The starting design was an antibody Fv, with heavy (HC) and light (LC) variable domains, modelled against several strands and a loop of the chloroplast ATP synthase epsilon chain. All structures and outcomes here were computed, and none was tested by experiment.

Target: MTLNLRVMAPNRIVWNSEVEEIVLSTNSGQIGVLPNHAPLLTALDIGIIKIRLNGEWSTMALMGGFAMIDNNGMTILVNEAEKATEINPQEARENYKMAQKDLAKAEGGKQKIEANLAFKRAKARLEAIDVISFPVSN

Starting design: VH: QVQLVQSGAEVKKPGASVKVSCKASGYNLAIYFLHWVRQAPGQGLEWMGWIIALLRKTNYAQKVQGRVTMTADTSTSTAYMDLRSLRSDDTAVYYCARPAEDTGLGVWGQGTTVTVSS VL: DIVMTQTPLSLSVTPGQPASISCKSSQSLLYYNGDKSLYWYLQKPGQPPQLLIYESSKRASGVPDRFSGSGSGTDFTLKISRVEAEDVGIYYCMQSHNSKLTFGQGTKVEIK

Co-folded model of the target and the binder:
Amino acid sequence: MTLNLRVMAPNRIVWNSEVEEIVLSTNSGQIGVLPNHAPLLTALDIGIIKIRLNGEWSTMALMGGFAMIDNNGMTILVNEAEKATEINPQEARENYKMAQKDLAKAEGGKQKIEANLAFKRAKARLEAIDVISFPVSN
Amino acid sequence: QVQLVQSGAEVKKPGASVKVSCKASGYNLAIYFLHWVRQAPGQGLEWMGWIIALLRKTNYAQKVQGRVTMTADTSTSTAYMDLRSLRSDDTAVYYCARPAEDTGLGVWGQGTTVTVSS
Amino acid sequence: DIVMTQTPLSLSVTPGQPASISCKSSQSLLYYNGDKSLYWYLQKPGQPPQLLIYESSKRASGVPDRFSGSGSGTDFTLKISRVEAEDVGIYYCMQSHNSKLTFGQGTKVEIK
């Protein structure tokens, strides 16, 4: 009832284990991956990945990449990835505000493309840490 | 067992090119980043770049940008580093390496000595 | 590019005595829960480098506990509590913070 997940950046293996379920963003939308999923080869948008293991969800921010599913295994190759537990919450919030301002000020062409990418990265990092924060109910 | 085995030593003249091979066994070369690192005699380690064959993507260190090409042949499980316009200061041992399961470059080839002399 | 500066470049140590190697980066390597992109390698004579320490302070598998790493941000230290003959070689710090790797210059450790 598991599949093998390997998430790799150039300098490190970010995740390598059997997992129960994966939810990730693709260029055509989110997909859920369960054991014995059909073969798939797809690009990944800047966004988050959610991983279920032992009934618990873990989250990472992915700065774009590529996913391959084959033989009950998933390989994710990314330029950058950060586990939610690796992200400084205060830094992520401040980076998001700054990226928002920069995007609003960007004037066409290259500047706007770069500002939009920075915004998407900052948003993904912020979204990842929101999964860690659980409000305490009474 | 995961292994990286490199081609033999080479002697080249200035201006020539060299192509070092790195044969991978025990894993799928296409889906792991593969790094090249060199070491001149009596000097430290110098990272040259990485390749990820599945994506046909490379990233080169600035110092060698424009002179290096990294390729891979997944059918033979072999990666190549081609360094052109050789100079005497390219004399070094060239290593291929990949990330280990823990993190960092934990699997290294045995090294290939390249000597550039007139 | 991030520059890694090691000091000293050479150490001569009496067997059984401690050794300490400093590594400074030109930019902070800090992650929220520690420094994840700082590594220490040992290259013994005639061998490829071998990983000693990852994530600034964690020992790689099979590395004796006389090796310890510490530091944060820009300043990092490798300590050997008691140098043995098998510890001779060149020690490198390495950063991998930006998908590009940079090694320090190396510190040669010898036995007096």

Numbering ran sequentially along each chain, not by an antibody scheme. HC F33 and W50 lay against target P10, whose backbone hydrogen-bonded to HC H35. HC I52, L54 and L55 covered a hydrophobic patch formed by target F66 and L77. LC S96 hydrogen-bonded to target N11, and LC K36 rested on target E86. Each design was compared with the parent sequence, meaning the best found so far.

The variant with HC Y32K and LC N33Y was predicted to be strongly affinity-lowering. HC Y32 had lain against target R6 and M8 and hydrogen-bonded to R6, while LC N33 had no stable partner. The variant could not be placed reliably. Lysine near that arginine may have been repelled, but the two swaps could not be judged separately.

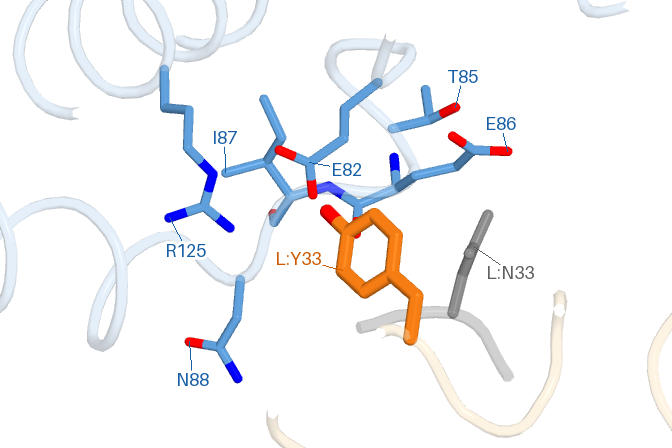
LC N33Y is overlaid on the parent pose near target E82, E86 and R125, with the old side chain gray, the new one orange and the target blue. Only one of the repeated predictions is pictured each time, with dashes for its possible hydrogen bonds; the discussion ignores those that don't recur across predictions.

For this binder, LC N98D was predicted to hinder binding. Neither side chain made lasting contact with the target, so the contacts did not explain the loss.

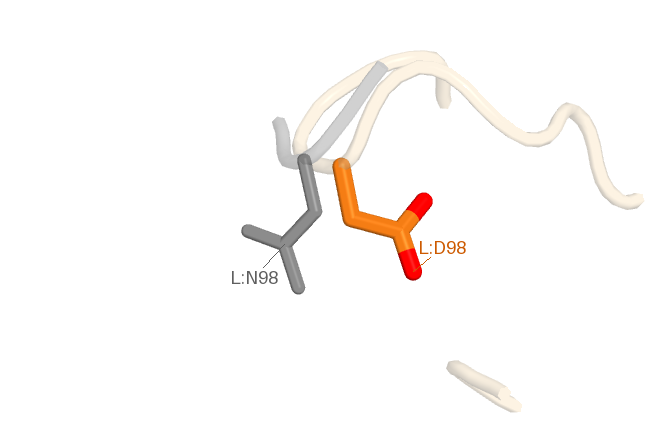
LC N98D is shown with no target residue close enough to draw.

The design with LC K36R was expected to outbind the parent sequence, and the swap was kept. Lysine had merely leaned on target E86. Arginine formed a salt bridge with target E82 and a hydrogen bond to the E86 backbone, probably because its broad guanidinium group can serve several acceptors at once. LC E55 also gained a salt bridge with target R12.

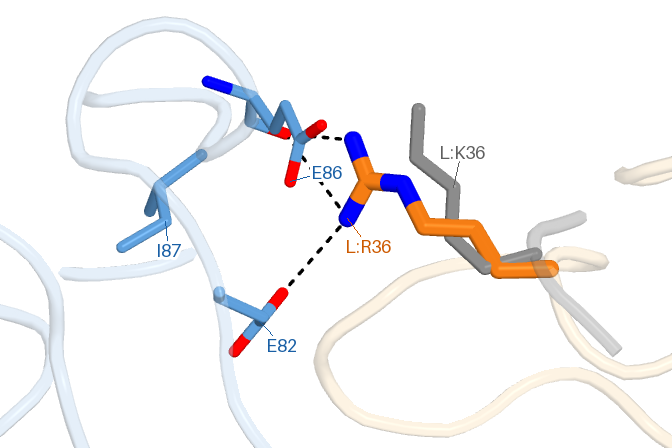
LC K36R is shown near target E82, E86 and I87, with the old binder overlaid on the new pose.

Variant LC Y32E was computed to lower affinity sharply. In the new parent sequence, the tyrosine lay among target M63, E80, E82, R121 and R125, with hydrogen bonds to both arginines. No dependable pose emerged with glutamate, which presumably gave up the ring's packing while bringing negative charge near the target's glutamates.

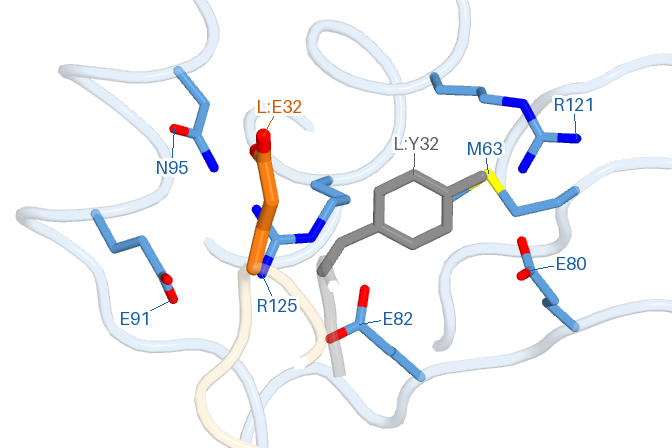
LC Y32E is overlaid on the parent pose among target M63, E80, E82, R121 and R125.

Together, HC F33M and HC A100E greatly hindered predicted binding. HC F33 had covered target A9, P10 and L77, whereas HC A100 only grazed target I13. The variant's placement was uncertain. Losing a rigid ring or putting a charge beside a hydrophobic residue could each have contributed.

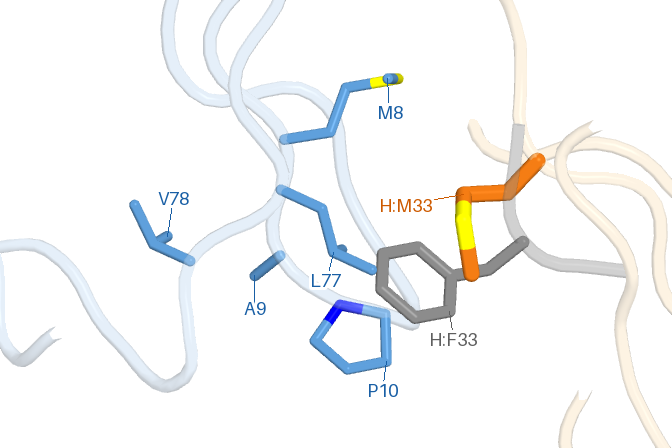
HC F33M is shown beside target M8, A9, P10 and L77.

The design with LC Y32R and LC R36E was predicted to fall far short of the parent sequence. It removed both the well-packed tyrosine and the arginine paired with target E82, and it yielded no trustworthy pose. Repulsion was plausible at either site, with arginine introduced near target R121 and R125, and glutamate near target E82.

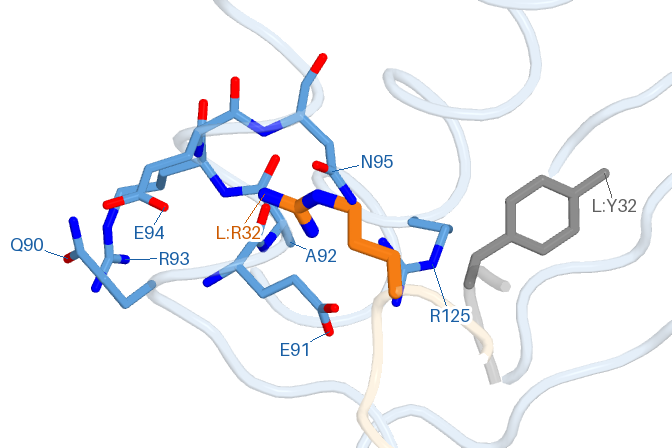
LC Y32R is overlaid on the parent pose near target E91, N95 and R125.

The variant with LC Y31N and LC N33W was modelled as affinity-lowering. LC position 31 exchanged a faint contact with target R121 for one with E80. LC N33 had rested on target E82 and made a backbone hydrogen bond to it. Tryptophan instead lay against target M63, R121 and R125, with a backbone hydrogen bond to R125. This new packing apparently did not repay what the pair of swaps cost.

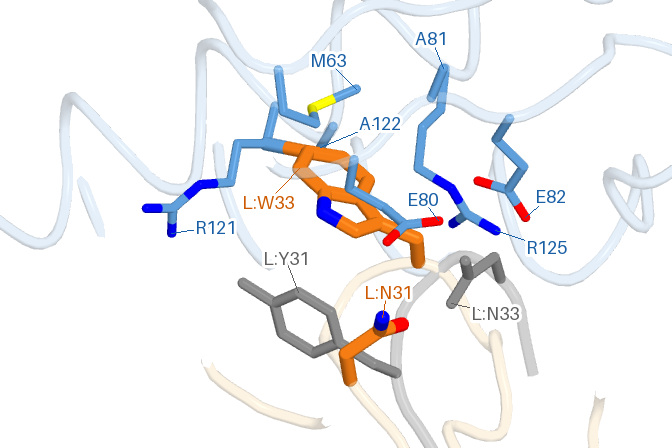
LC N33W and Y31N are shown near target M63, E80, E82, R121 and R125.

Combining HC F33M with HC L105G was expected to hinder binding severely. The ring over target P10 was again removed, along with a leucine that brushed target N11, and the complex could not be modelled with confidence. The repeat cast suspicion on F33M, although glycine might also have loosened the third HC binding loop.

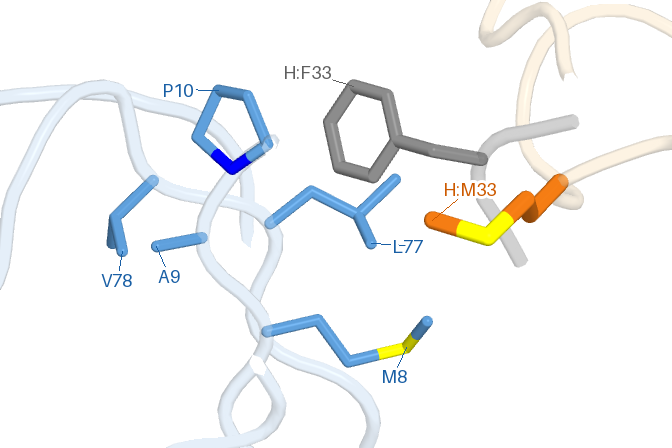
HC F33M is shown with target A9, P10, L77 and V78.

The binder with HC A100L was predicted to underperform the parent sequence. Alanine had skimmed target I13, and the larger leucine still only skimmed R12 and I13. HC D102 even gained a backbone hydrogen bond with target I13, so the contacts left the decline unexplained.

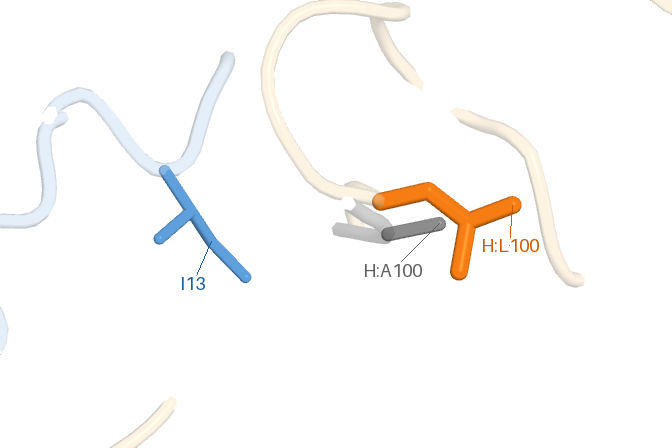
HC A100L is shown beside target I13.

The variant with LC Y31A and LC S96D had much lower computed affinity. Alanine lost the tyrosine's slight contact with target R121, while aspartate, like serine, touched and hydrogen-bonded to target N11. Elsewhere, HC H35 lost its packing against target P10, and LC E55 its salt bridge with target R12. One or both swaps may have unsettled the fit around this loop.

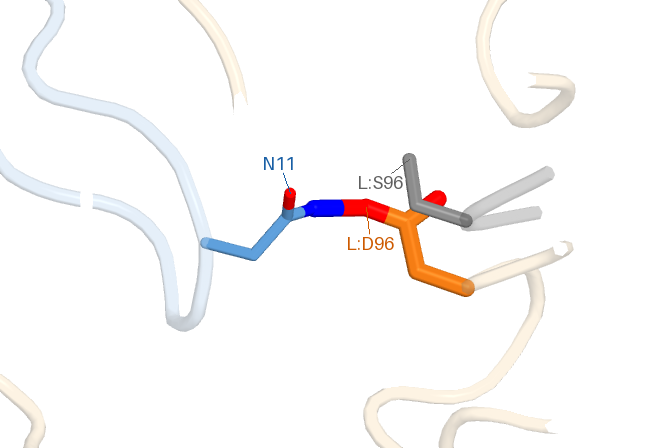
LC S96D is shown beside target N11.

On its own, LC Y39S was predicted to hinder binding greatly. The tyrosine had pressed against target N11 and hydrogen-bonded to it, and the variant found no convincing pose. Serine retained a hydroxyl but probably lacked the reach and bulk to stand in for tyrosine.

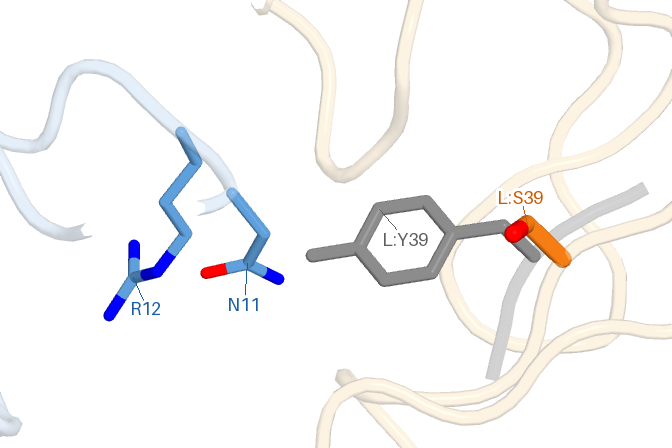
LC Y39S is shown near target N11 and R12.

The design with LC N33G and LC L101F was computed to outbind the parent sequence, and both swaps were carried forward. Glycine gave up the contacts with target E82 and only grazed target E91 and R125. Where leucine had no stable partner, phenylalanine settled against target P10 and N11, and HC I31 gained contact with target R6. An aromatic face suits proline, and glycine may have let its loop relax, but neither swap was tested alone.

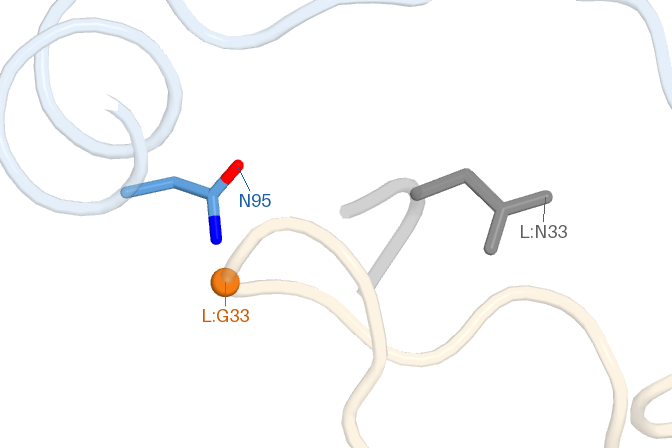
LC N33G is shown near target N95, with the old binder overlaid on the new pose.

The variant with HC K57M and LC H97K was predicted to be roughly affinity-preserving, and it was not kept. At HC position 57, lysine and methionine both just reached target F66, while neither residue at LC position 97 engaged the target. Both sites appeared peripheral.

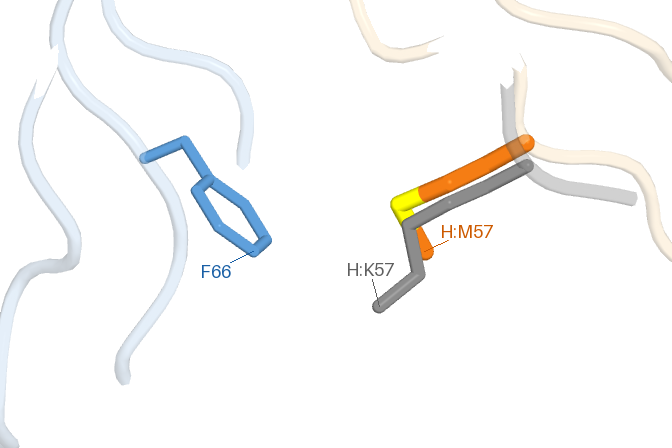
HC K57M is shown beside target F66.

The pair LC S96A and LC N98D was about binding-neutral in the prediction, leaving the parent sequence unchanged. Alanine sat against target N11 as serine had, suggesting that the hydroxyl was dispensable here. Aspartate turned a faint contact with target E80 into a like-charge approach, and LC R36 lost packing against target E82. The contacts did not explain why these changes carried no clear net cost.

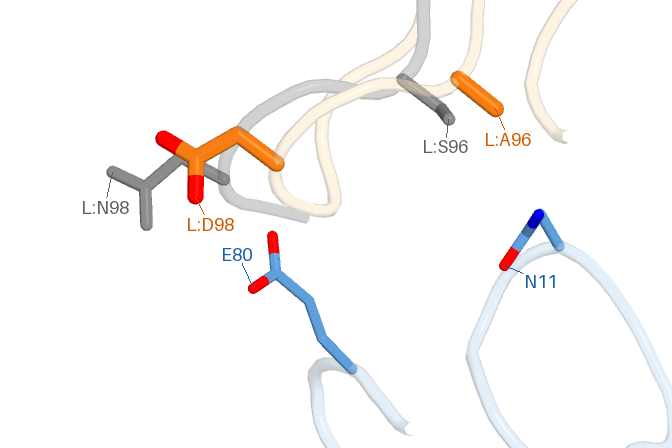
LC S96A and N98D are shown with target N11 and E80.

The binder with HC F33L and LC R36Y was expected to underperform the parent sequence by a wide margin. It removed the ring lying on target M8, A9 and P10 and the charge paired with target E82, and it could not be positioned reliably. Either loss might have been responsible.

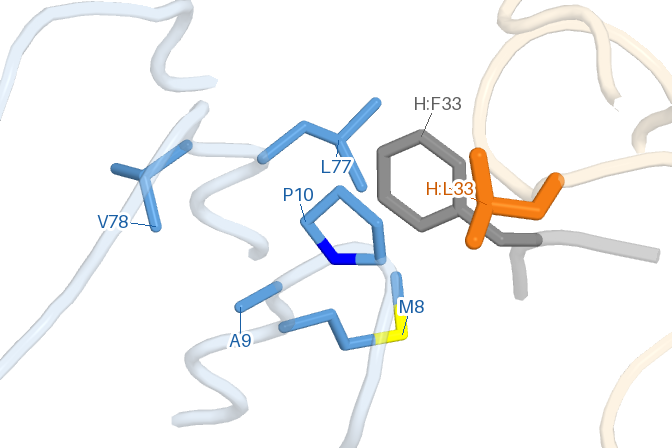
HC F33L is shown beside target M8, A9, P10 and L77.

The best design overall carried LC K36R, N33G and L101F. Its predicted binding was far better than that of the starting design, and its interface was modelled with moderate confidence.

Final design: VH: QVQLVQSGAEVKKPGASVKVSCKASGYNLAIYFLHWVRQAPGQGLEWMGWIIALLRKTNYAQKVQGRVTMTADTSTSTAYMDLRSLRSDDTAVYYCARPAEDTGLGVWGQGTTVTVSS VL: DIVMTQTPLSLSVTPGQPASISCKSSQSLLYYGGDRSLYWYLQKPGQPPQLLIYESSKRASGVPDRFSGSGSGTDFTLKISRVEAEDVGIYYCMQSHNSKFTFGQGTKVEIK

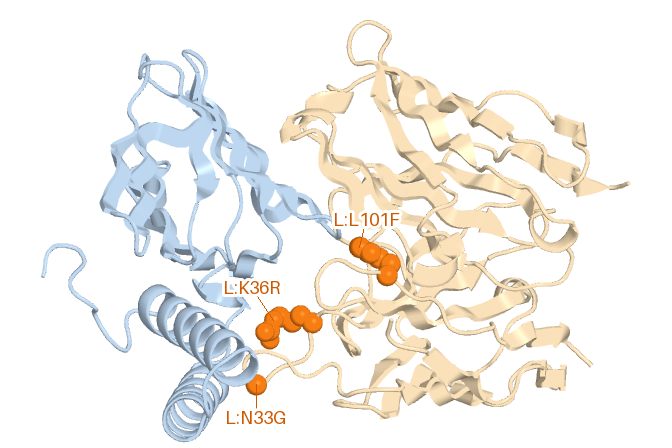
The whole final complex is shown with the target pale blue, the binder pale orange and the swaps LC N33G, K36R and L101F as orange spheres.

The predictions favored a binder that enclosed the target's P10 and N11 loop with rings and hydrogen bonds. HC F33, H35 and W50 and LC Y39 and F101 supplied the rings, and HC G104 added a backbone hydrogen bond. Nearby, HC Y32 lay on target M8 and I13, and aliphatic HC I52, L54 and L55 covered target F66, M68 and L77. On the charged surface, the preferred residues were arginine at LC 36 for target E82 and tyrosine at LC 32 for target R121 and R125. Small, neutral side chains suited LC 33 and 96, although that evidence came from paired swaps.

The predictions disfavored glutamate at LC 32, serine at LC 39 and leucine at HC 100, and aspartate at LC 98 brought no gain. Every design that replaced HC Y32, HC F33 or LC R36 also fared far worse, though always with a second swap, so keeping those residues was the safer choice.